The target was the archaeal small ribosomal subunit protein uS8.

Target sequence: MQHDTLSDALSSINNAARQGKTHAMISPTSDLVKNVLIQLQQLGYIGVFELVEDGQGGKFKVEVKPQINECQPIKPNFAVGNDEFEKWAKRYLPAQGFGEILVTTSQGVMTHSKARKEDVGGKLLGYVY

Starting nanobody (numbered sequentially along the chain): QVQLVESGGGLVQPGGSLRLSCAASGSISRRSSMGWYRQAPGKQRELVAHILRKGATKYADSVKGRFTISRDNAKNTVYLQMNSLKPEDTAVYYCNEHLPPYLSSSGEYIEGYDSWGQGTQVTVSS

Predicted starting complex, target first:
């Protein structure tokens, strides 16, 4: 069964956090995965991550933090307008003010909170809280 | 899904305190959150407070500093300590469990749900 690379990355982080591990290894790498990791890092859900060379395009070694309750892909990657984020947040996040939805937009990967502030729509990638 | 039963509501003077309890029958998913919403007559139900299984909390701005949510995982019970009550806190308070959709370990996408209690009346008379 073929999973997309981002879904596998988010699931690996979630599994590591659930098991109490301090790190997750993510392969294969991609720019999308990297940009999502940057968002998770800025939000404080992961710590440092580094590319570990393996001759096969590398792996991300990601420090996972204990504050992750859930980190999941959103399938399918719904296209949403800048005025639709609250209904999707209500579905995927535990309550108003908990967590963030990750969105890919014309301005890059960002949180739904930033996408609302920037008045841009995008496609839903996943959620974290 | 679990069944949720609220208790602890009542009539209290402004400045008073109440403690609400929400007992859940059955297992609570580790992925879910529990908490309290309230609905005054003629208004939409609004968030009061939520708590995650690992203990992280969120409060509505109108209740921060006055209300405290807590949980006892061994008893499957969530509590709302309400201090410094005001007439505008008058409402029916509902316990909620929210489970978002998630991807299972087998790759199956599992639809989430919301569970609601029957509600308990809180009245703050001035």
């Amino acid at each position: 069964m073929q999973h997309d690379t981002l879904s596998d990355a988010l699931s690996s982080i979630n599994n590591a956090a659930r098991q109490g591990k301090t790190h997750a290894m993510i392969s294969p790498t991609s720019d999308l995965v990297k940009n999502v990791l940057i968002q998770l890092q800025q939000l404080g859900y992961i710590g440092v991550f580094e590319l570990v060379e393996d001759g096969q395009g590398g792996k991300f070694k990601v420090e996972v933090k204990p504050q992750i309750n859930e980190c999941q892909p959103i399938k399918p990657n719904f296209a949403v307008g800048n005025d639709e984020f609250e209904k999707w947040a209500k579905r995927y996040l535990p309550a108003q003010g908990f967590g963030e939805i990750l969105v890919t937009t014309s301005q890059g990967v960002m949180t739904h909170s930033k996408a609302r502030k920037e008045d841009v729509g995008g496609k839903l990638l996943g959620y974290v809280y | 899904q679990v069944q949720l039963v609220e208790s602890g509501g009542g009539l209290v003077q402004p400045g008073g305190s109440l403690r609400l309890s929400c007992a859940a029958s059955g297992s609570i998913s580790r992925r879910s959150s529990m908490g309290w919403y309230r609905q005054a007559p003629g208004k939409q139900r609004e968030l009061v407070a939520h708590i995650l299984r690992k203990g992280a909390t969120k409060y509505a701005d109108s209740v921060k500093g006055r209300f405290t949510i807590s949980r006892d995982n061994a008893k499957n019970t969530v509590y709302l300590q309400m201090n410094s009550l005001k007439p505008e806190d008058t409402a029916v308070y509902y316990c909620n469990e929210h489970l978002p959709p998630y991807l299972s370990s087998s790759g199956e996408y599992i639809e989430g749900y919301d569970s609601w209690g029957q509600g308990t009346q809180v009245t703050v008379s001035s």

All structures and effects here came from computation, and none was measured.

Round 1 tried L52->N in CDR2, and predicted binding was much weaker. The leucine had rested against the target's N69, P94, F98 and Y129, while the variant could not be placed reliably. A polar amide was probably a poor match for that largely hydrophobic patch.

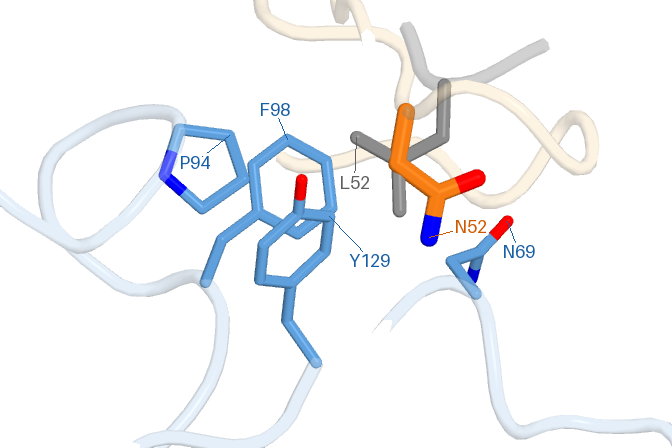
L52->N, overlaid on the parent pose near N69, P94, F98 and Y129, with the old side chain gray, the new one orange and target residues blue. Here and below, any dashes link polar atoms that lie close in one sampled model; only those that persist from model to model count as bonds in the text.

Round 2 combined L103->F and G107->H in CDR3, a pair strongly disfavored by the calculation. L103 had packed against target P73, and G107 had no consistent contact. Both mutations added bulk that may have crowded the loop, but without a dependable pose neither could be singled out.

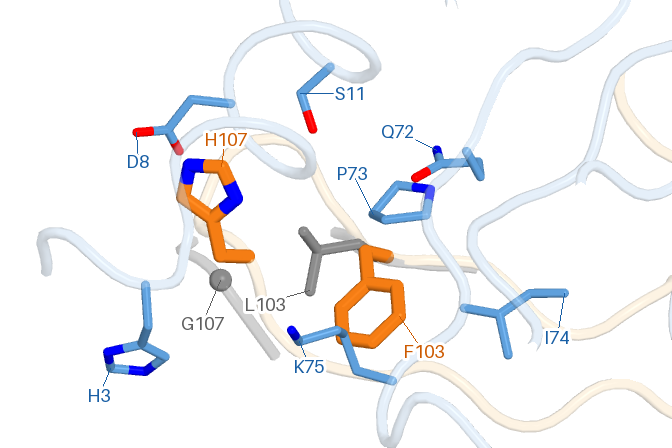
L103->F and G107->H beside target residues including Q72, P73 and K75.

In round 3, L103->F with Y109->N also underperformed badly in silico. Y109, in CDR3, had only grazed target K75 and Y92, and the new binding mode was uncertain. The shared phenylalanine suggested that a ring fit poorly beside P73, though it was never tested alone.

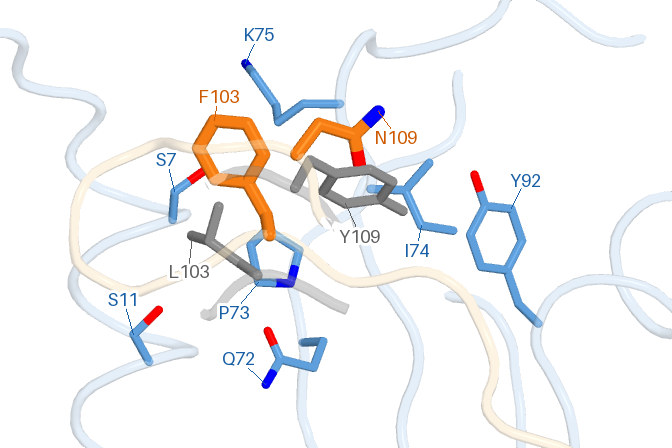
L103->F and Y109->N near target P73, K75 and Y92.

Round 4 made L52->G, which was predicted to diminish binding. Glycine left no side chain to cover target P94, F98 and Y129, and no convincing pose emerged. Together with the asparagine result, this pointed to a need for nonpolar bulk here.

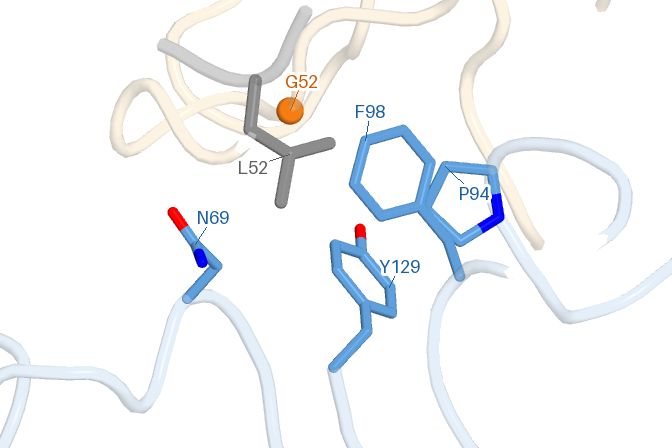
L52->G, overlaid on the parent pose, with target N69, P94, F98 and Y129.

Round 5 reversed a CDR1 charge with R30->D, and predicted binding was essentially unchanged. The arginine had formed a salt bridge with target E70 while lying against the like-charged R18. Aspartate paired with R18 instead, apparently trading one ion pair for another. Elsewhere, binder Y109 gained a hydrogen bond, but R31 lost one and R53 came close to target R18. The starting design remained the parent sequence.

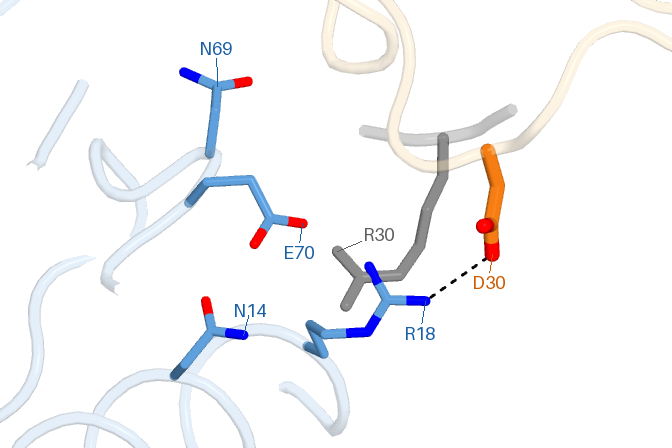
R30->D with target N14, R18, N69 and E70.

Round 6 paired A56->G in CDR2 with P101->L in CDR3 and was predicted to boost binding greatly. Position 56 only brushed target F98, before and after. Leucine kept the proline's packing against target R91 and Y92, but exchanged a backbone hydrogen bond to Y127 for one to the R91 backbone. Unlike proline, leucine has a backbone NH to donate, which may explain the gain, although the mutations were not separated. Binder R30 and S33 also gained hydrogen bonds to the backbone of target N69 and P94, respectively. This variant became the parent sequence.

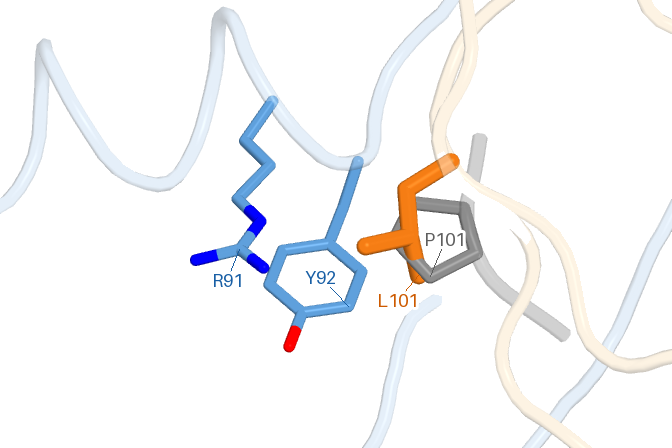
P101->L against target R91 and Y92.

Round 7 introduced H50->S in CDR2 along with L103->I, and the calculation disfavored them. The histidine had packed against target A95 and F98, which the smaller serine hardly reached. L103 had covered both Q72 and P73 of the target, whereas isoleucine kept only Q72. Reduced packing at either site could account for the result, despite a new salt bridge from binder D114 to target K90.

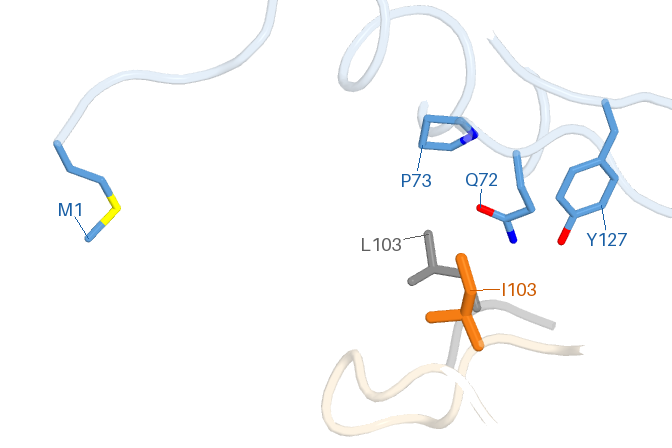
L103->I near target Q72, P73 and Y127.

With P100->Y and L101->V in round 8, predicted binding became far weaker. P100, in CDR3, had nestled among target Y92, L93, P94 and Y129, with L101 next door on R91 and Y92. The variant had no trustworthy pose. Tyrosine may have been too large for the proline's niche, but this round alone could not apportion the loss.

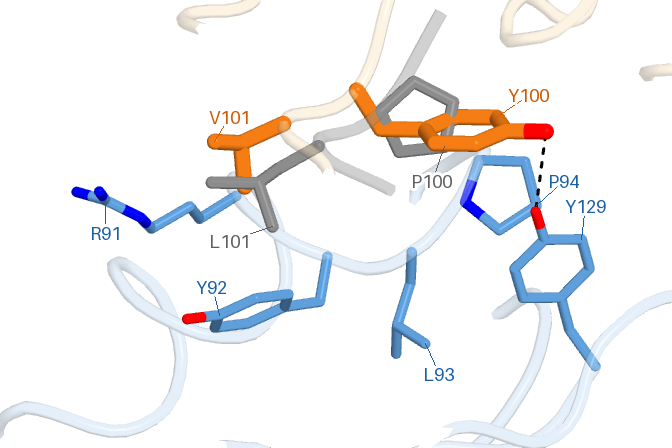
P100->Y and L101->V among target R91, Y92, L93, P94 and Y129.

Round 9 tested P100->R with Y109->M, a combination expected to hurt considerably. In the parent sequence, Y109 lay against target K75 and hydrogen-bonded to the backbone of P73 and K75. Methionine lacks its hydroxyl, and arginine put a long, charged side chain in place of a compact ring. Either could have contributed, as the complex was not modelled with confidence.

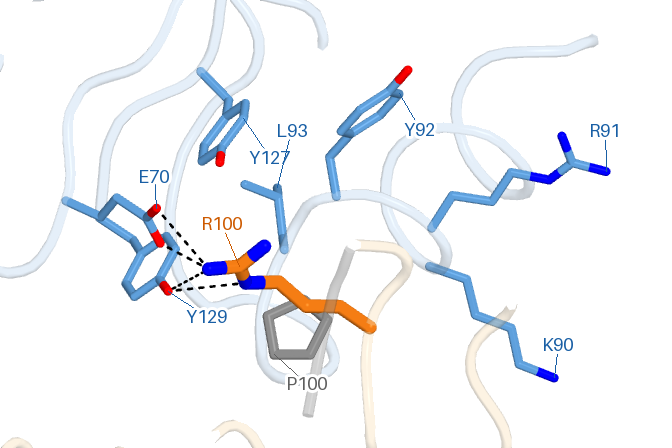
P100->R near target R91, Y92, L93 and Y129.

In round 10, R30->N plus L101->Y was predicted to diminish binding sharply. Tyrosine preserved the leucine's contacts with target R91 and Y92. Asparagine, however, held none of R30's contacts with target R18, N69 and E70, and binder R31 lost its packing on E70 and Y129. The visible damage was thus in CDR1, though a cost from the larger tyrosine could not be excluded.

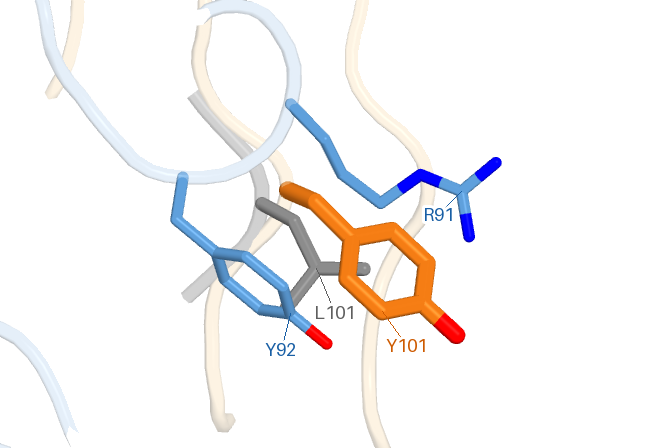
L101->Y beside target R91 and Y92.

Round 11 changed two CDR3 neighbors, Y102->F and L103->T, and underperformed by a wide margin in silico. Residue 102 went from skimming target Y127 to packing against Q72. Threonine replaced the leucine's packing on Q72 and P73 with hydrogen bonds involving P73 and Y127, while binder R31 lost its salt bridge to target E70. The new polar contacts apparently did not make up for those losses.

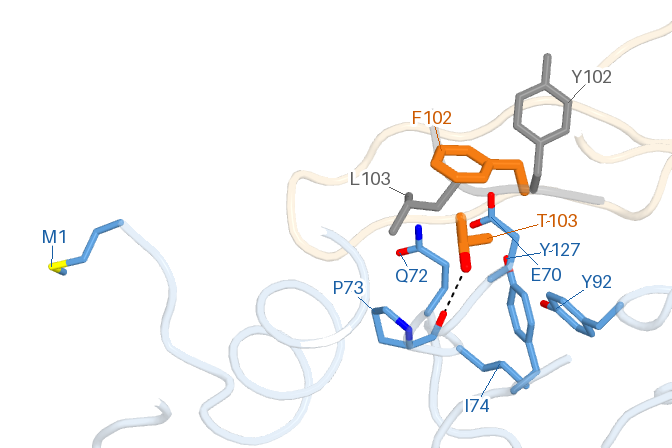
Y102->F and L103->T near target E70, Q72, P73 and Y127.

Round 12 made the single CDR3 mutation L99->R, which the calculation favored. Neither residue touched the target consistently, so direct contacts did not explain the result. A salt bridge appeared between binder D114 and target K90, perhaps through a shift in the loop. R99 was carried into the parent sequence.

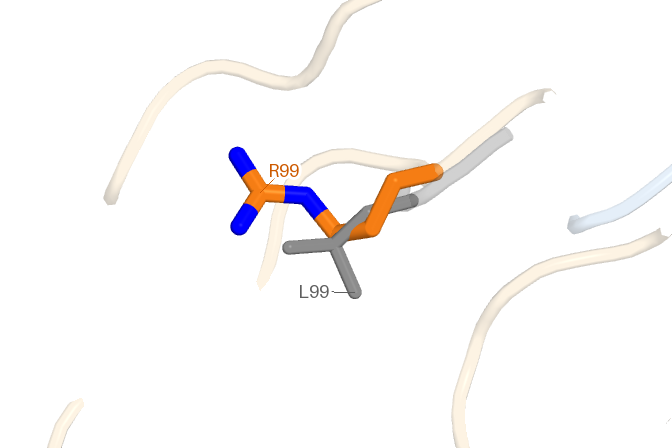
L99->R, with no target residue near enough to be shown.

Round 13 brought together R30->K and Y109->R, and predicted binding fell steeply. Although still positive, lysine kept neither the salt bridge to target E70 nor the hydrogen bond to N69. R109 retained a hydrogen bond to the K75 backbone, but lost the tyrosine's packing there and its bond to P73. It also sat near target R91, where repulsion may have added to the cost.

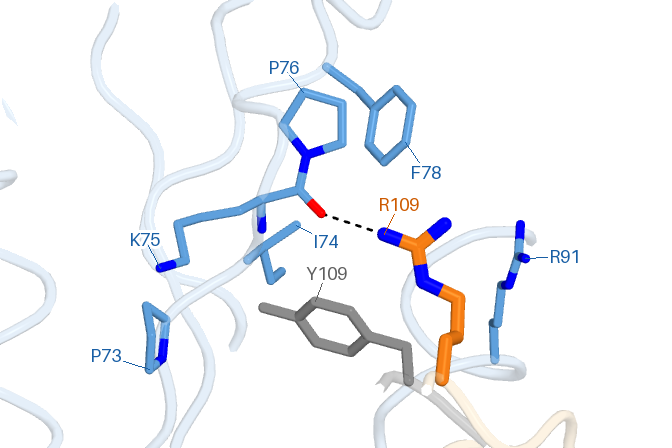
Y109->R near target P73, K75 and R91.

The mutations of round 14, P100->L and Y109->N, were heavily disfavored by the calculation. They removed the proline that lay on target Y92, L93 and P94 and the tyrosine that gripped P73 and K75, leaving no reliable pose. Even a hydrophobic replacement had not worked at 100, hinting that proline's shape and rigidity mattered, though it was never changed alone.

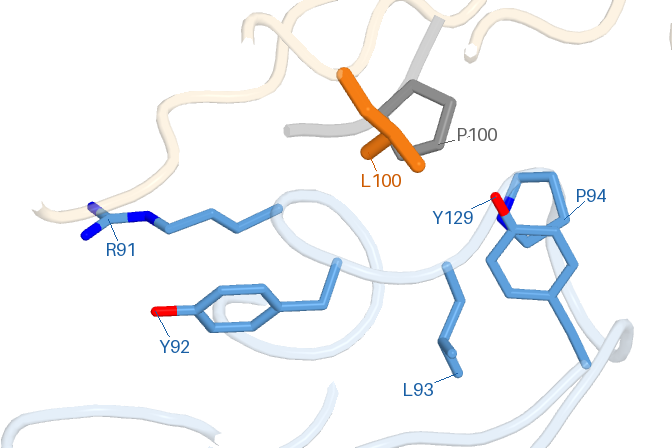
P100->L among target R91, Y92, L93, P94 and Y129.

Round 15 coupled T57->A in CDR2 with L101->V, and predicted binding was stronger. Residue 57 stayed in marginal contact with target F98. Valine kept the backbone hydrogen bond to R91 and the packing on R91 and Y92, while binder D114 lost its salt bridge. These contacts offered no clear reason for the gain, but valine's acceptability here suggested that P100->Y had been the problem in round 8. Both mutations joined the parent sequence.

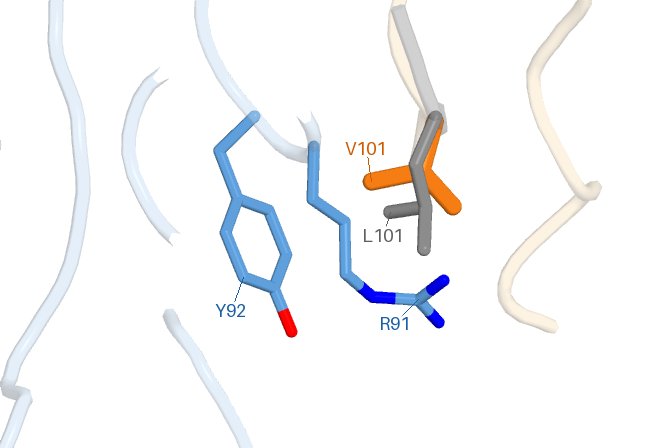
L101->V against target R91 and Y92.

Round 16 tried K58->N in CDR2 with H98->R in CDR3, which was expected to hurt substantially. Asparagine gained a hydrogen bond to the target's Q96 backbone and still touched F98, but lost G97. Arginine kept the histidine's hydrogen bonds to the backbone of target K90 and L93, yet lost its packing against K90 and P94. Binder R30 also gave up some hydrogen bonding to target N69. Once again, polar contacts seemed not to compensate for lost packing.

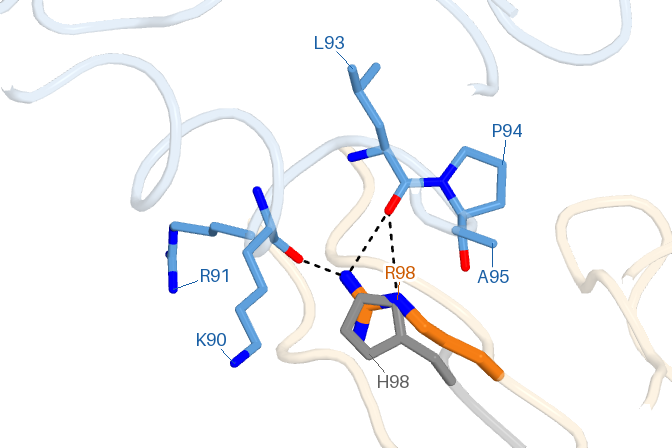
H98->R near target K90, L93 and P94.

The best design overall came from round 15 and carried A56->G, T57->A, L99->R and P101->V. It far outperformed the starting nanobody in silico, with a confidently modelled interface.

Final sequence: QVQLVESGGGLVQPGGSLRLSCAASGSISRRSSMGWYRQAPGKQRELVAHILRKGGAKYADSVKGRFTISRDNAKNTVYLQMNSLKPEDTAVYYCNEHRPVYLSSSGEYIEGYDSWGQGTQVTVSS

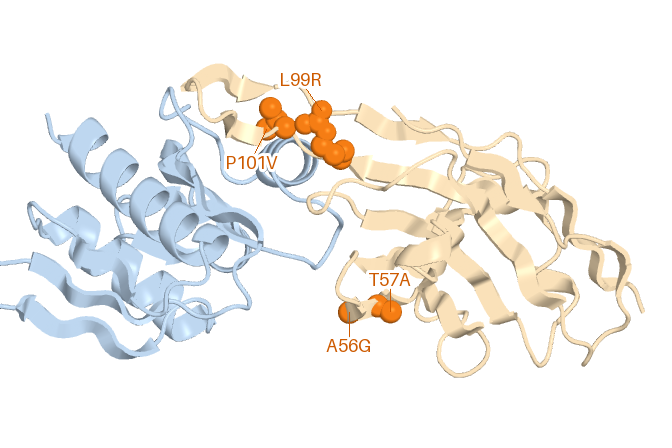
The final complex, with the target pale blue, the binder pale orange and side chains that differ from the start as orange spheres.

For this target, the predictions favored close packing along K90 to F98, supported by hydrogen bonds to its exposed backbone. On the binder, that meant a hydrophobic leucine at 52, a compact proline at 100 and an aliphatic residue with a free backbone NH, such as valine or leucine, at 101. H50, K58 and H98 supplied further packing, and E111 paired with target R91. Along target Q72 to K75, the favored binder residues were L103 for nonpolar contact and Y109 for both packing and hydrogen bonding. In CDR1, R30 and R31 paired with target E70, although aspartate at 30 did about as well in the starting design by engaging R18.

The calculations argued against glycine or asparagine at 52, the clearest warning because each was tested alone. Replacing P100, L103 or Y109, putting asparagine or lysine at 30, and giving up packing for extra polar contacts were also disfavored, but only in paired mutations, so those preferences remained less certain.